A tyrosine on an exposed β-strand distinguished this site on the CarD family transcriptional regulator of Neglectibacter timonensis, offering its backbone for strand pairing and its ring for packing.

Target sequence: MFQLGEHVMHPQQGVCKITDRITMDAREYYVLSPLSDHKLKLYIPILSSKKIGVRVLASEAELRSLYQEAEQADTPWIADRNARFRLYDESVQNGDLLEILKLSKMLHARRKEKLLTGRDKSFLDCVSRCTLSEFNFVCSGIS

Starting 65-residue minibinder: QRKRIRVRVELYKPDKDGVFVLIIRHFYDYDGDGDFKPFAGDIFESKDLKEIIKLAKSYLKFYNN

Co-folded model of the target and the binder:
């Protein structure tokens, strides 16, 4: 369970601050404020937050280790569109940062050949923004 | 068929204070037979219609494309 004032990672919005915990229609929500847009209020049902992919931030040591591991990993192209898209969904749902970084590496390599589908580009653009948000917040102290 | 996440976006007319509400409902086809069941949802509030529409489009592009 996350606490008020804690920063968490949202898979679409990047780093968010938990500003409140409320009840609406007998269901409890976290209220999140994305660092990228403090005018936006996001209400996440507490019980489903992990299913959406909301997670604790990685530590600086964890981030640096995971980036290094992804850099060393072999990330061959996965030609089967359905297999790729399933991995995108699973990596986000599970909050699996290492898998997200590996998929991002695979997609960056393929992008140079201009062979990405719209779904591939959408995933890459979103996760690149969110992982950058996390790295900057945790490792550079930028909020 | 395919075990993928799909989303349905619901954008509501603004309340008396000019606040738009966008609900993103997440669905998953657990059995691969095209029977998508709800499992989660995000609720967004903003007075900025342009940004809320942009947000809705980004969710559709990310999941349903």
């Amino acid at each position: 369970m996350f606490q008020l004032g804690e920063h968490v990672m949202h898979p679409q919005q990047g780093v968010c601050k938990i500003t409140d915990r409320i009840t609406m229609d007998a269901r409890e929500y976290y209220v999140l404020s994305p660092l990228s847009d403090h005018k936006l209020k996001l209400y996440i049902p507490i019980l489903s937050s992990k299913k959406i992919g909301v997670r604790v931030l990685a530590s600086e040591a964890e981030l640096r280790s995971l980036y290094q591991e992804a850099e060393q990993a072999d990330t061959p192209w996965i030609a089967d569109r359905n297999a790729r898209f399933r991995l995108y969904d699973e990596s986000v749902q599970n909050g699996d940062l290492l898998e997200i970084l590996k998929l991002s590496k695979m997609l960056h390599a393929r992008r140079k050949e201009k062979l990405l589908t719209g779904r591939d580009k959408s995933f890459l653009d979103c996760v690149s923004r969110c992982t950058l948000s996390e790295f900057n917040f945790v490792c550079s102290g930028i909020s | 068929q395919r075990k993928r996440i799909r989303v349905r976006v619901e954008l509501y007319k603004p309340d008396k204070d000019g606040v738009f509400v966008l609900i993103i409902r997440h669905f998953y086809d657990y059995d691969g037979d095209g029977d998508f069941k709800p499992f989660a949802g995000d609720i967004f509030e903003s007075k900025d219609l342009k940004e809320i529409i942009k947000l809705a489009k980004s969710y559709l592009k990310f999941y349903n494309n």

In the starting design, the first lead, binder strand 3 paired with target Lys41 and Tyr43, while the binder helix rested against target Gln12 and nearby nonpolar residues. All structures and changes in binding were computed, and none was verified experimentally.

## Mutant 1

Ile43→Val shortened a binder strand residue that contacted target Tyr29 and Tyr43, and Tyr63→His altered a loop residue that grazed target Gln12. Together, the replacements lowered predicted affinity. No reliable binding mode emerged, though valine may have covered the target tyrosines less fully.

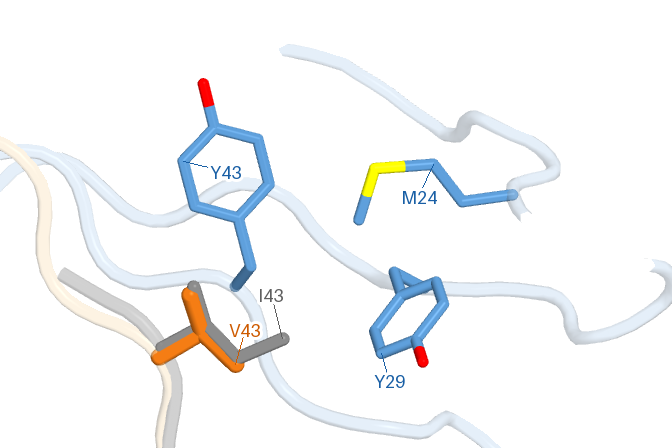
Ile43→Val, with the old side chain in gray, the new in orange, and target Met24, Tyr29 and Tyr43 in blue. Each close-up shows one of several predicted models, with close polar atoms joined by dashes; the description keeps to bonds found in a majority of the models.

## Mutant 2

Phe39→Asn, Gly41→Asn and Tyr63→Glu were combined. Binder Phe39 had rested on target Lys51, whereas the other two made marginal contact. The modelled interface became weaker. The complex was uncertain, but asparagine would offer the lysine's aliphatic stem less surface than a ring.

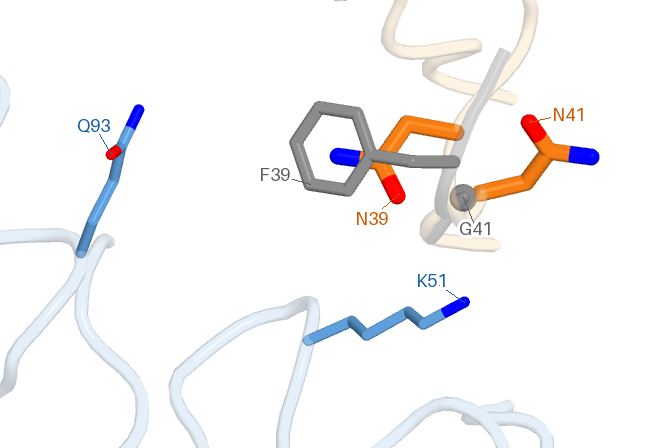
Gly41→Asn and Phe39→Asn, with target Lys51 and Gln93.

## Mutant 3

Ile43→Arg, Tyr59→Asp and Tyr63→Arg introduced charges. Binder Ile43 had lain against target Tyr29 and Tyr43, and binder Tyr59 against target Gln12. Predicted binding strength shrank. No dependable contacts could be assigned; desolvating charges at formerly packed positions was a plausible cost.

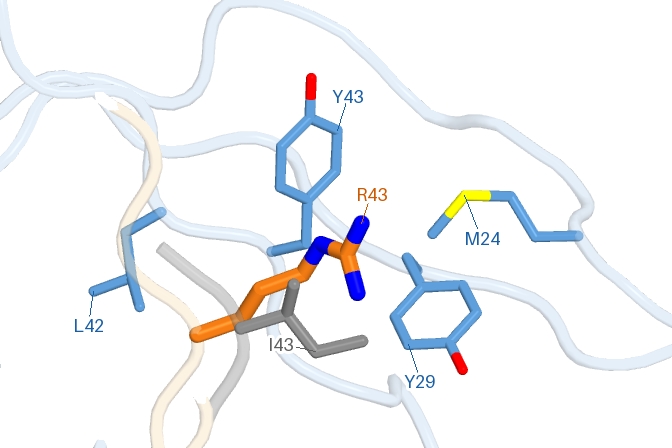
Ile43→Arg overlaid on the lead's pose, with target Met24, Tyr29, Leu42 and Tyr43.

## Mutant 4

Phe39→Met replaced the ring on target Lys51, and Leu55→Lys the helix residue against target Leu40. This mutant was expected to bind less tightly than the current lead. Its placement was unresolved, although a charged lysine seemed a poor partner for the target leucine.

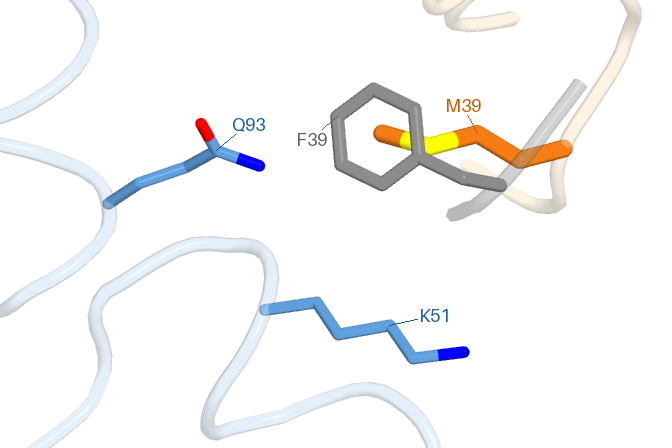
Phe39→Met overlaid on the lead's pose, with target Lys51 and Gln93.

## Mutant 5

Arg2→Leu, His26→Trp and Asn65→Lys came together. Binder Arg2 had hydrogen-bonded to target Asn82, while the others only skimmed the surface. In the prediction, the binder engaged the target less tightly than the current lead. Without a trustworthy complex, the cause remained unclear.

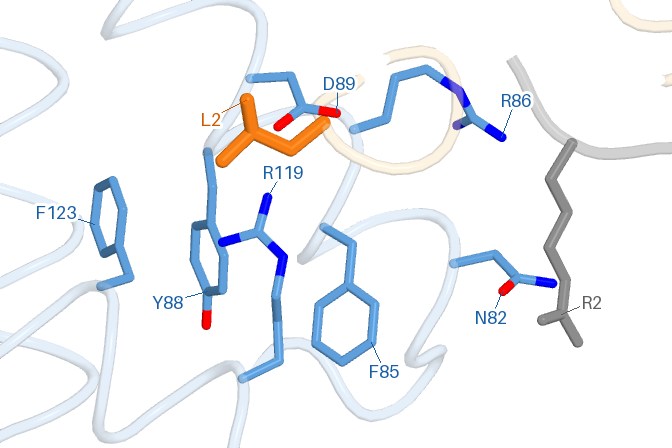
Arg2→Leu overlaid on the lead's pose, with target residues including Asn82, Phe85 and Arg86.

## Mutant 6

Gly41→Ala added a methyl group in strand 3, while Tyr59→Met and Tyr63→Lys replaced rings that touched target Gln12 firmly and faintly, respectively. Carrying these, the binder was impaired in computed binding. No pose was established, and the three effects could not be separated.

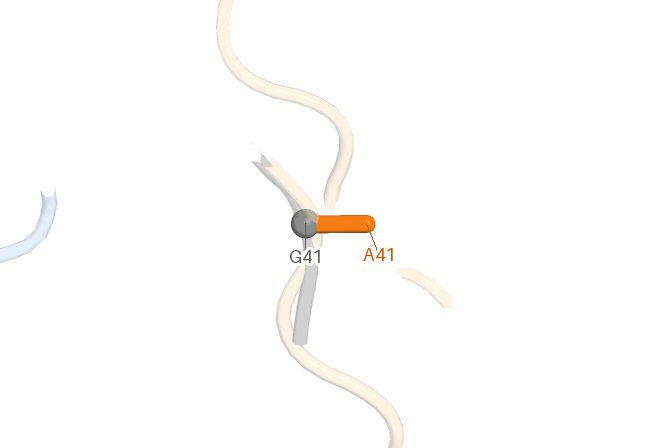
Gly41→Ala overlaid on the lead's pose, with no target residue near enough to draw.

## Mutant 7

Arg2→Ile, Phe39→Trp and Phe44→Ile were combined. Binder Arg2 had contacted target Asn82, Phe39 target Lys51, and Phe44 target Gln13, Leu40 and Leu42. The replacements greatly raised predicted affinity, and this mutant became the current lead.

Binder Ile2 now met target Arg86, Trp39 stayed on target Lys51, and Ile44 packed against target Leu42 alone. Binder Arg4 gained a salt bridge to target Asp89, and binder Tyr28 a hydrogen bond to the target Lys51 backbone. The broader indole and the strand-favoring, β-branched Ile44 may have improved seating, but no replacement was tested alone.

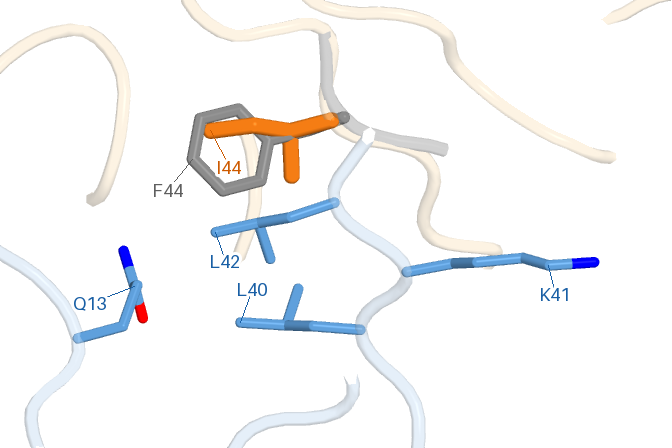
Phe44→Ile, with target Gln13, Leu40, Lys41 and Leu42.

## Mutant 8

Arg4→Ile, Tyr28→Met and Ile44→Tyr altered the binder's partners for target Asp89, Lys51 and Leu42, respectively. The predicted interface became weaker. Binder Tyr44 reached target Gln13, Leu40 and Leu42, but the salt bridge disappeared, as did hydrogen bonding from binder positions 28 and 30 to target Lys51. Wider aromatic contact apparently did not compensate.

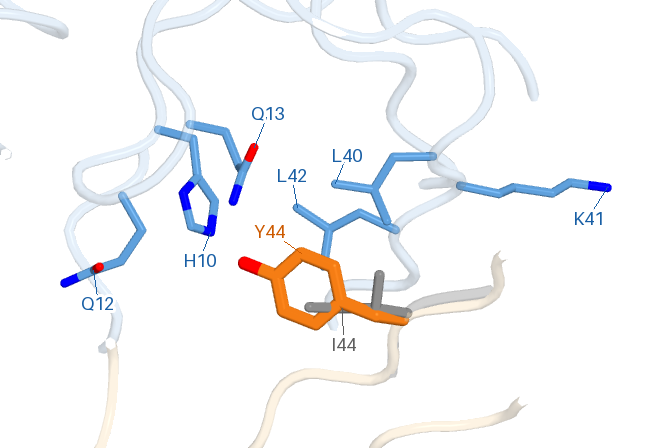
Ile44→Tyr, with target residues including Gln13, Leu40 and Leu42.

## Mutant 9

Ile44→Ser changed the residue on target Leu42, and Lys61→Asp reversed a helix charge near target Arg119. Computed binding strength shrank sharply. Binder Ser44 scarcely reached the target, Asp61 remained peripheral, and Tyr28 left target Lys51. Lost nonpolar cover over target Leu42 was the likelier cause.

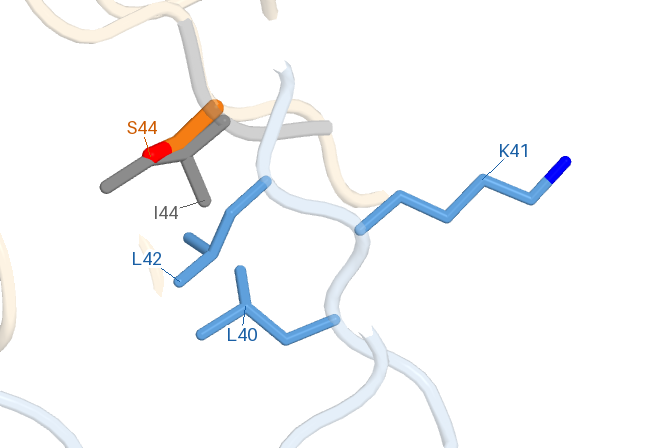
Ile44→Ser, with target Leu40, Lys41 and Leu42.

## Mutant 10

Arg4→His, Ser58→Phe and Asn65→Tyr replaced residues that, respectively, bridged to target Asp89, grazed target Ser122 and leaned on target Arg119. The mutant was expected to bind about as tightly as the current lead, which was retained. Binder His4 had no stable partner and Tyr65 little contact, but Phe58 met target Gln12 and Cys126, and Asp48 paired with target Lys39. Gains and losses may have cancelled.

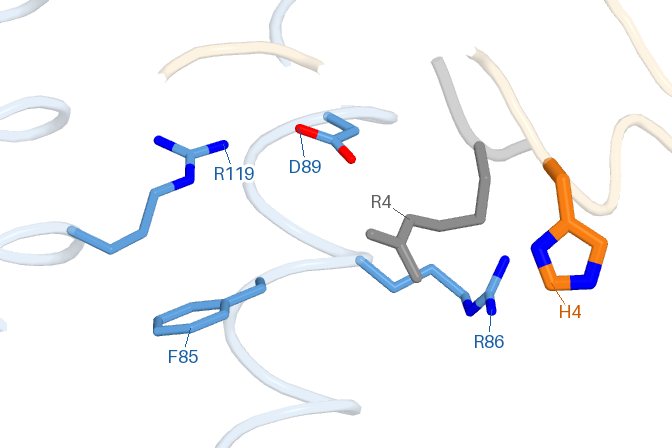
Arg4→His, with target Phe85, Arg86, Asp89 and Arg119.

## Mutant 11

Tyr30→Asp, Ala40→Tyr and Ile44→Met came together. Binder Tyr30 had hydrogen-bonded to target Lys51, Ala40 had nestled against target Arg27 and Pro45, and Ile44 against target Leu42. The modelled binder engaged the target less tightly than the current lead. Its Met44 preserved packing, but Asp30 disengaged and Tyr40 kept only backbone bonding to target Ser48, suggesting that these two fitted poorly.

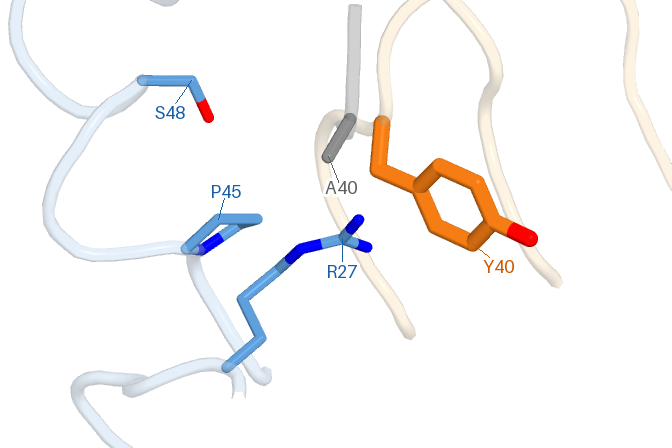
Ala40→Tyr, with target Arg27, Pro45 and Ser48.

## Mutant 12

Tyr30→Met and Asp42→Gly replaced residues hydrogen-bonded to target Lys51 and His10, respectively. The binder was severely impaired in predicted binding. No credible complex resulted; neither new residue could reproduce those side-chain bonds, and glycine may also have loosened strand 3.

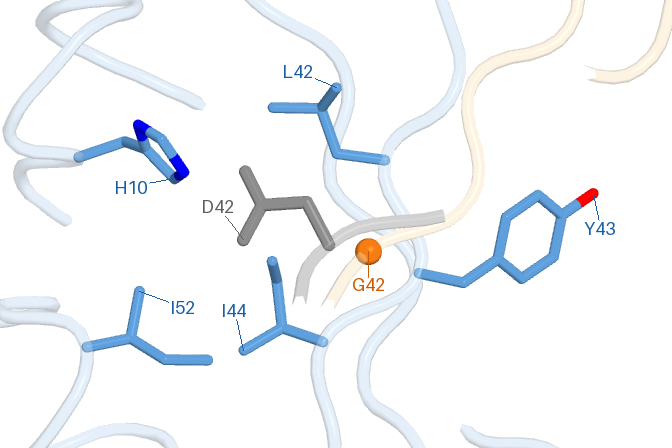
Asp42→Gly, with target residues including His10 and Ile44.

## Mutant 13

Glu51→Met changed a helix residue beside target Asp37 and Leu40, and Tyr63→Leu a ring that lay on target Gln12 in the current lead. The pair greatly lowered predicted affinity. The geometry was uncertain, but losing the ring may have outweighed any relief of repulsion from target Asp37.

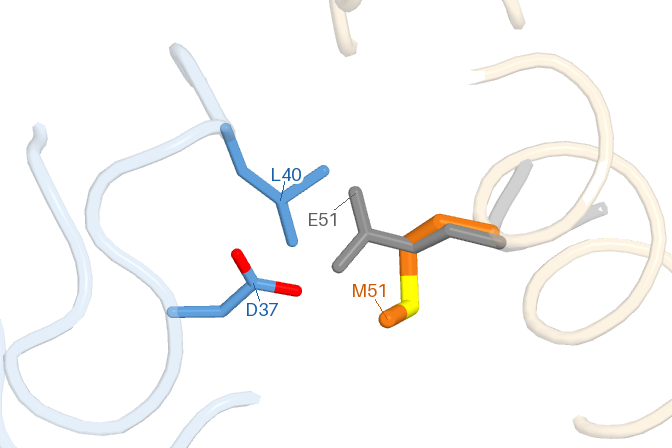
Glu51→Met, with target Asp37 and Leu40.

## Mutant 14

Glu51→Met recurred with Tyr59→Asn, which replaced another ring on target Gln12. The computed interface became much weaker. Binder Met51 still met target Leu40, but Asn59 hardly reached target Gln12, and binder Tyr28 and Tyr30 stopped hydrogen-bonding to target Lys51. Lost aromatic packing was plausible as a cause, although a cost from Met51 was not excluded.

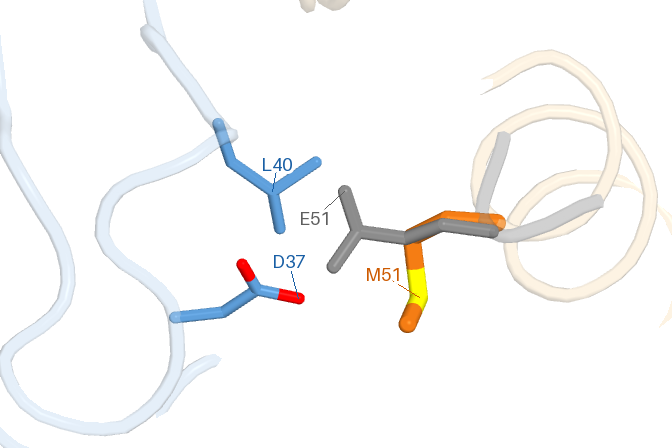
Glu51→Met in this mutant, with target Asp37 and Leu40.

## Mutant 15

Arg4→Lys, Ser58→Met and Tyr63→Lys altered the salt-bridge partner of target Asp89, a serine near target Ser122 and a ring on target Gln12. Predicted binding strength fell steeply. The binder could not be placed reliably, although the result fitted a preference for tyrosine at its position 63.

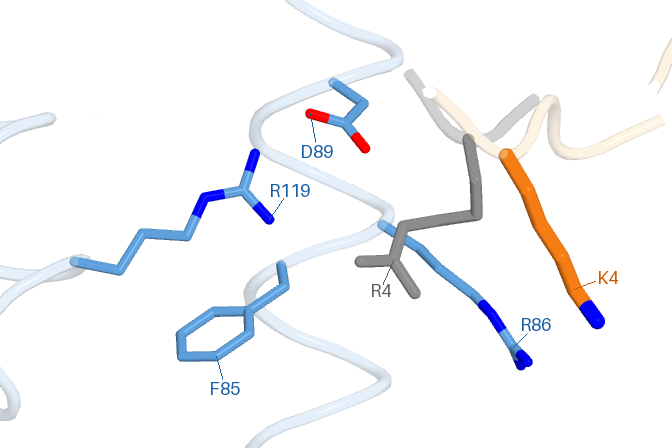
Arg4→Lys overlaid on the lead's pose, with target Phe85, Arg86, Asp89 and Arg119.

## Mutant 16

Ile43→Val and Ile44→Val shortened the binder residues covering target Tyr29, Tyr43 and Leu42, while Tyr63→Arg changed a partner of target Gln12. The mutant was expected to bind far less tightly than the current lead. No settled pose emerged. Valine favors strands, so reduced packing seemed likelier than a disrupted backbone.

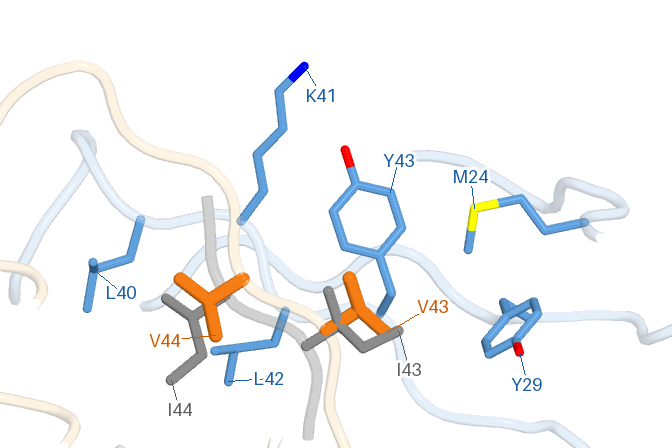
Ile43→Val and Ile44→Val, with target residues including Tyr29, Leu42 and Tyr43.

## Mutant 17

Glu51→Ile, beside target Asp37 and Leu40, accompanied Phe62→Trp, which enlarged a ring set among target Gln12, Val92, Phe123 and Cys126. The modelled binder engaged the target much less tightly than the current lead. Both positions kept their packing, but binder Ile5 lost packing on target Asp89 and binder Tyr28 left target Lys51. The indole may have shifted the binder; local contacts did not explain the decline.

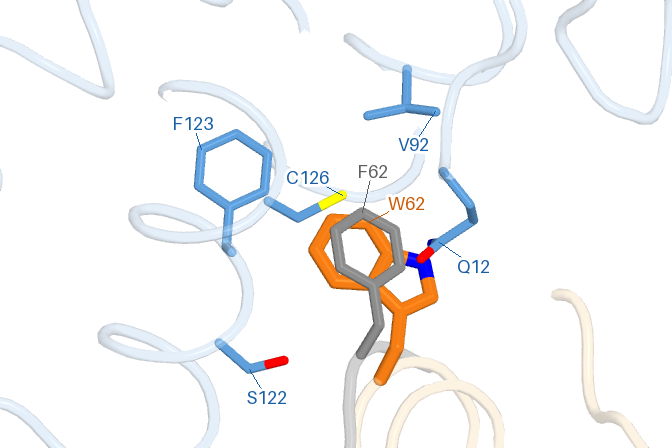
Phe62→Trp, with target Gln12, Val92, Ser122, Phe123 and Cys126.

## Mutant 18

Lys61→Asp changed a residue at the margin of target Arg119 and Ser122, and Asn64→Asp a loop residue without a stable partner. The binder was improved in predicted binding and became the current lead.

Binder Asp64 settled against target Phe85 and Arg119, Asp61 stayed peripheral, and Tyr59 hydrogen-bonded to target Gln13, although binder Arg4 lost its salt bridge. Added negative charge probably complemented target Arg119. Lys61→Asp had also appeared in mutant 9, so it did not ensure a gain.

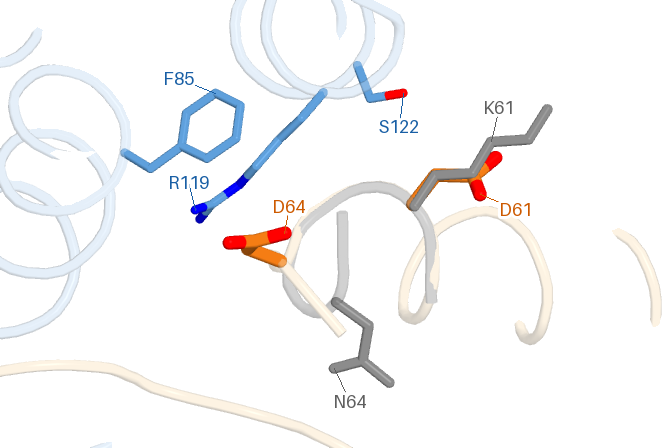
Lys61→Asp and Asn64→Asp, with target Phe85, Arg119 and Ser122.

## Resulting design

Mutant 18 was the best overall, with far stronger predicted binding than the start. It carried Arg2→Ile, Phe39→Trp, Phe44→Ile, Lys61→Asp and Asn64→Asp.

Final sequence: QIKRIRVRVELYKPDKDGVFVLIIRHFYDYDGDGDFKPWAGDIIESKDLKEIIKLAKSYLDFYDN

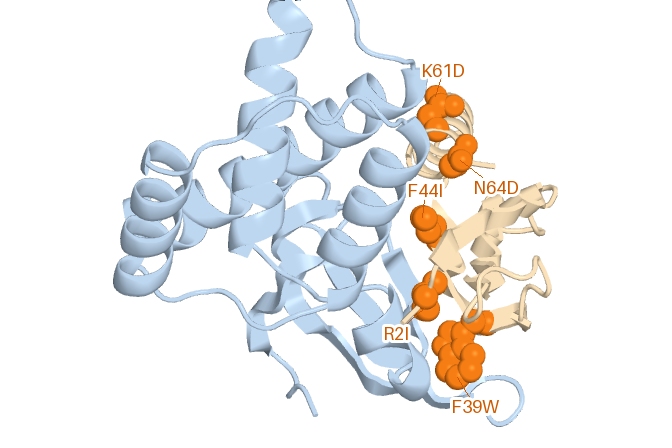
The final complex, with the target in pale blue, the binder in pale orange, and side chains differing from the start as orange spheres.

Because replacements always came in groups, individual preferences were inferred. The predictions favored a binder strand paired with target Lys41 and Tyr43, carrying a small residue at position 40, aspartate at 42 for target His10, and isoleucines at 43 and 44 for target Tyr29, Tyr43 and Leu42. They also favored aromatic side chains, with binder Tyr28, Tyr30 and Trp39 around target Lys51, and binder Tyr59, Phe62 and Tyr63 around target Gln12. Binder Leu55 on target Leu40, binder Ile5 on target Asp89, and acidic residues near target Arg119 completed the preferred interface.

The predictions disfavored mutants that shortened the binder's strand 3 isoleucines or made them polar, removed its Asp42 or interface tyrosines, enlarged its Ala40 or Phe62, or made its Glu51 nonpolar.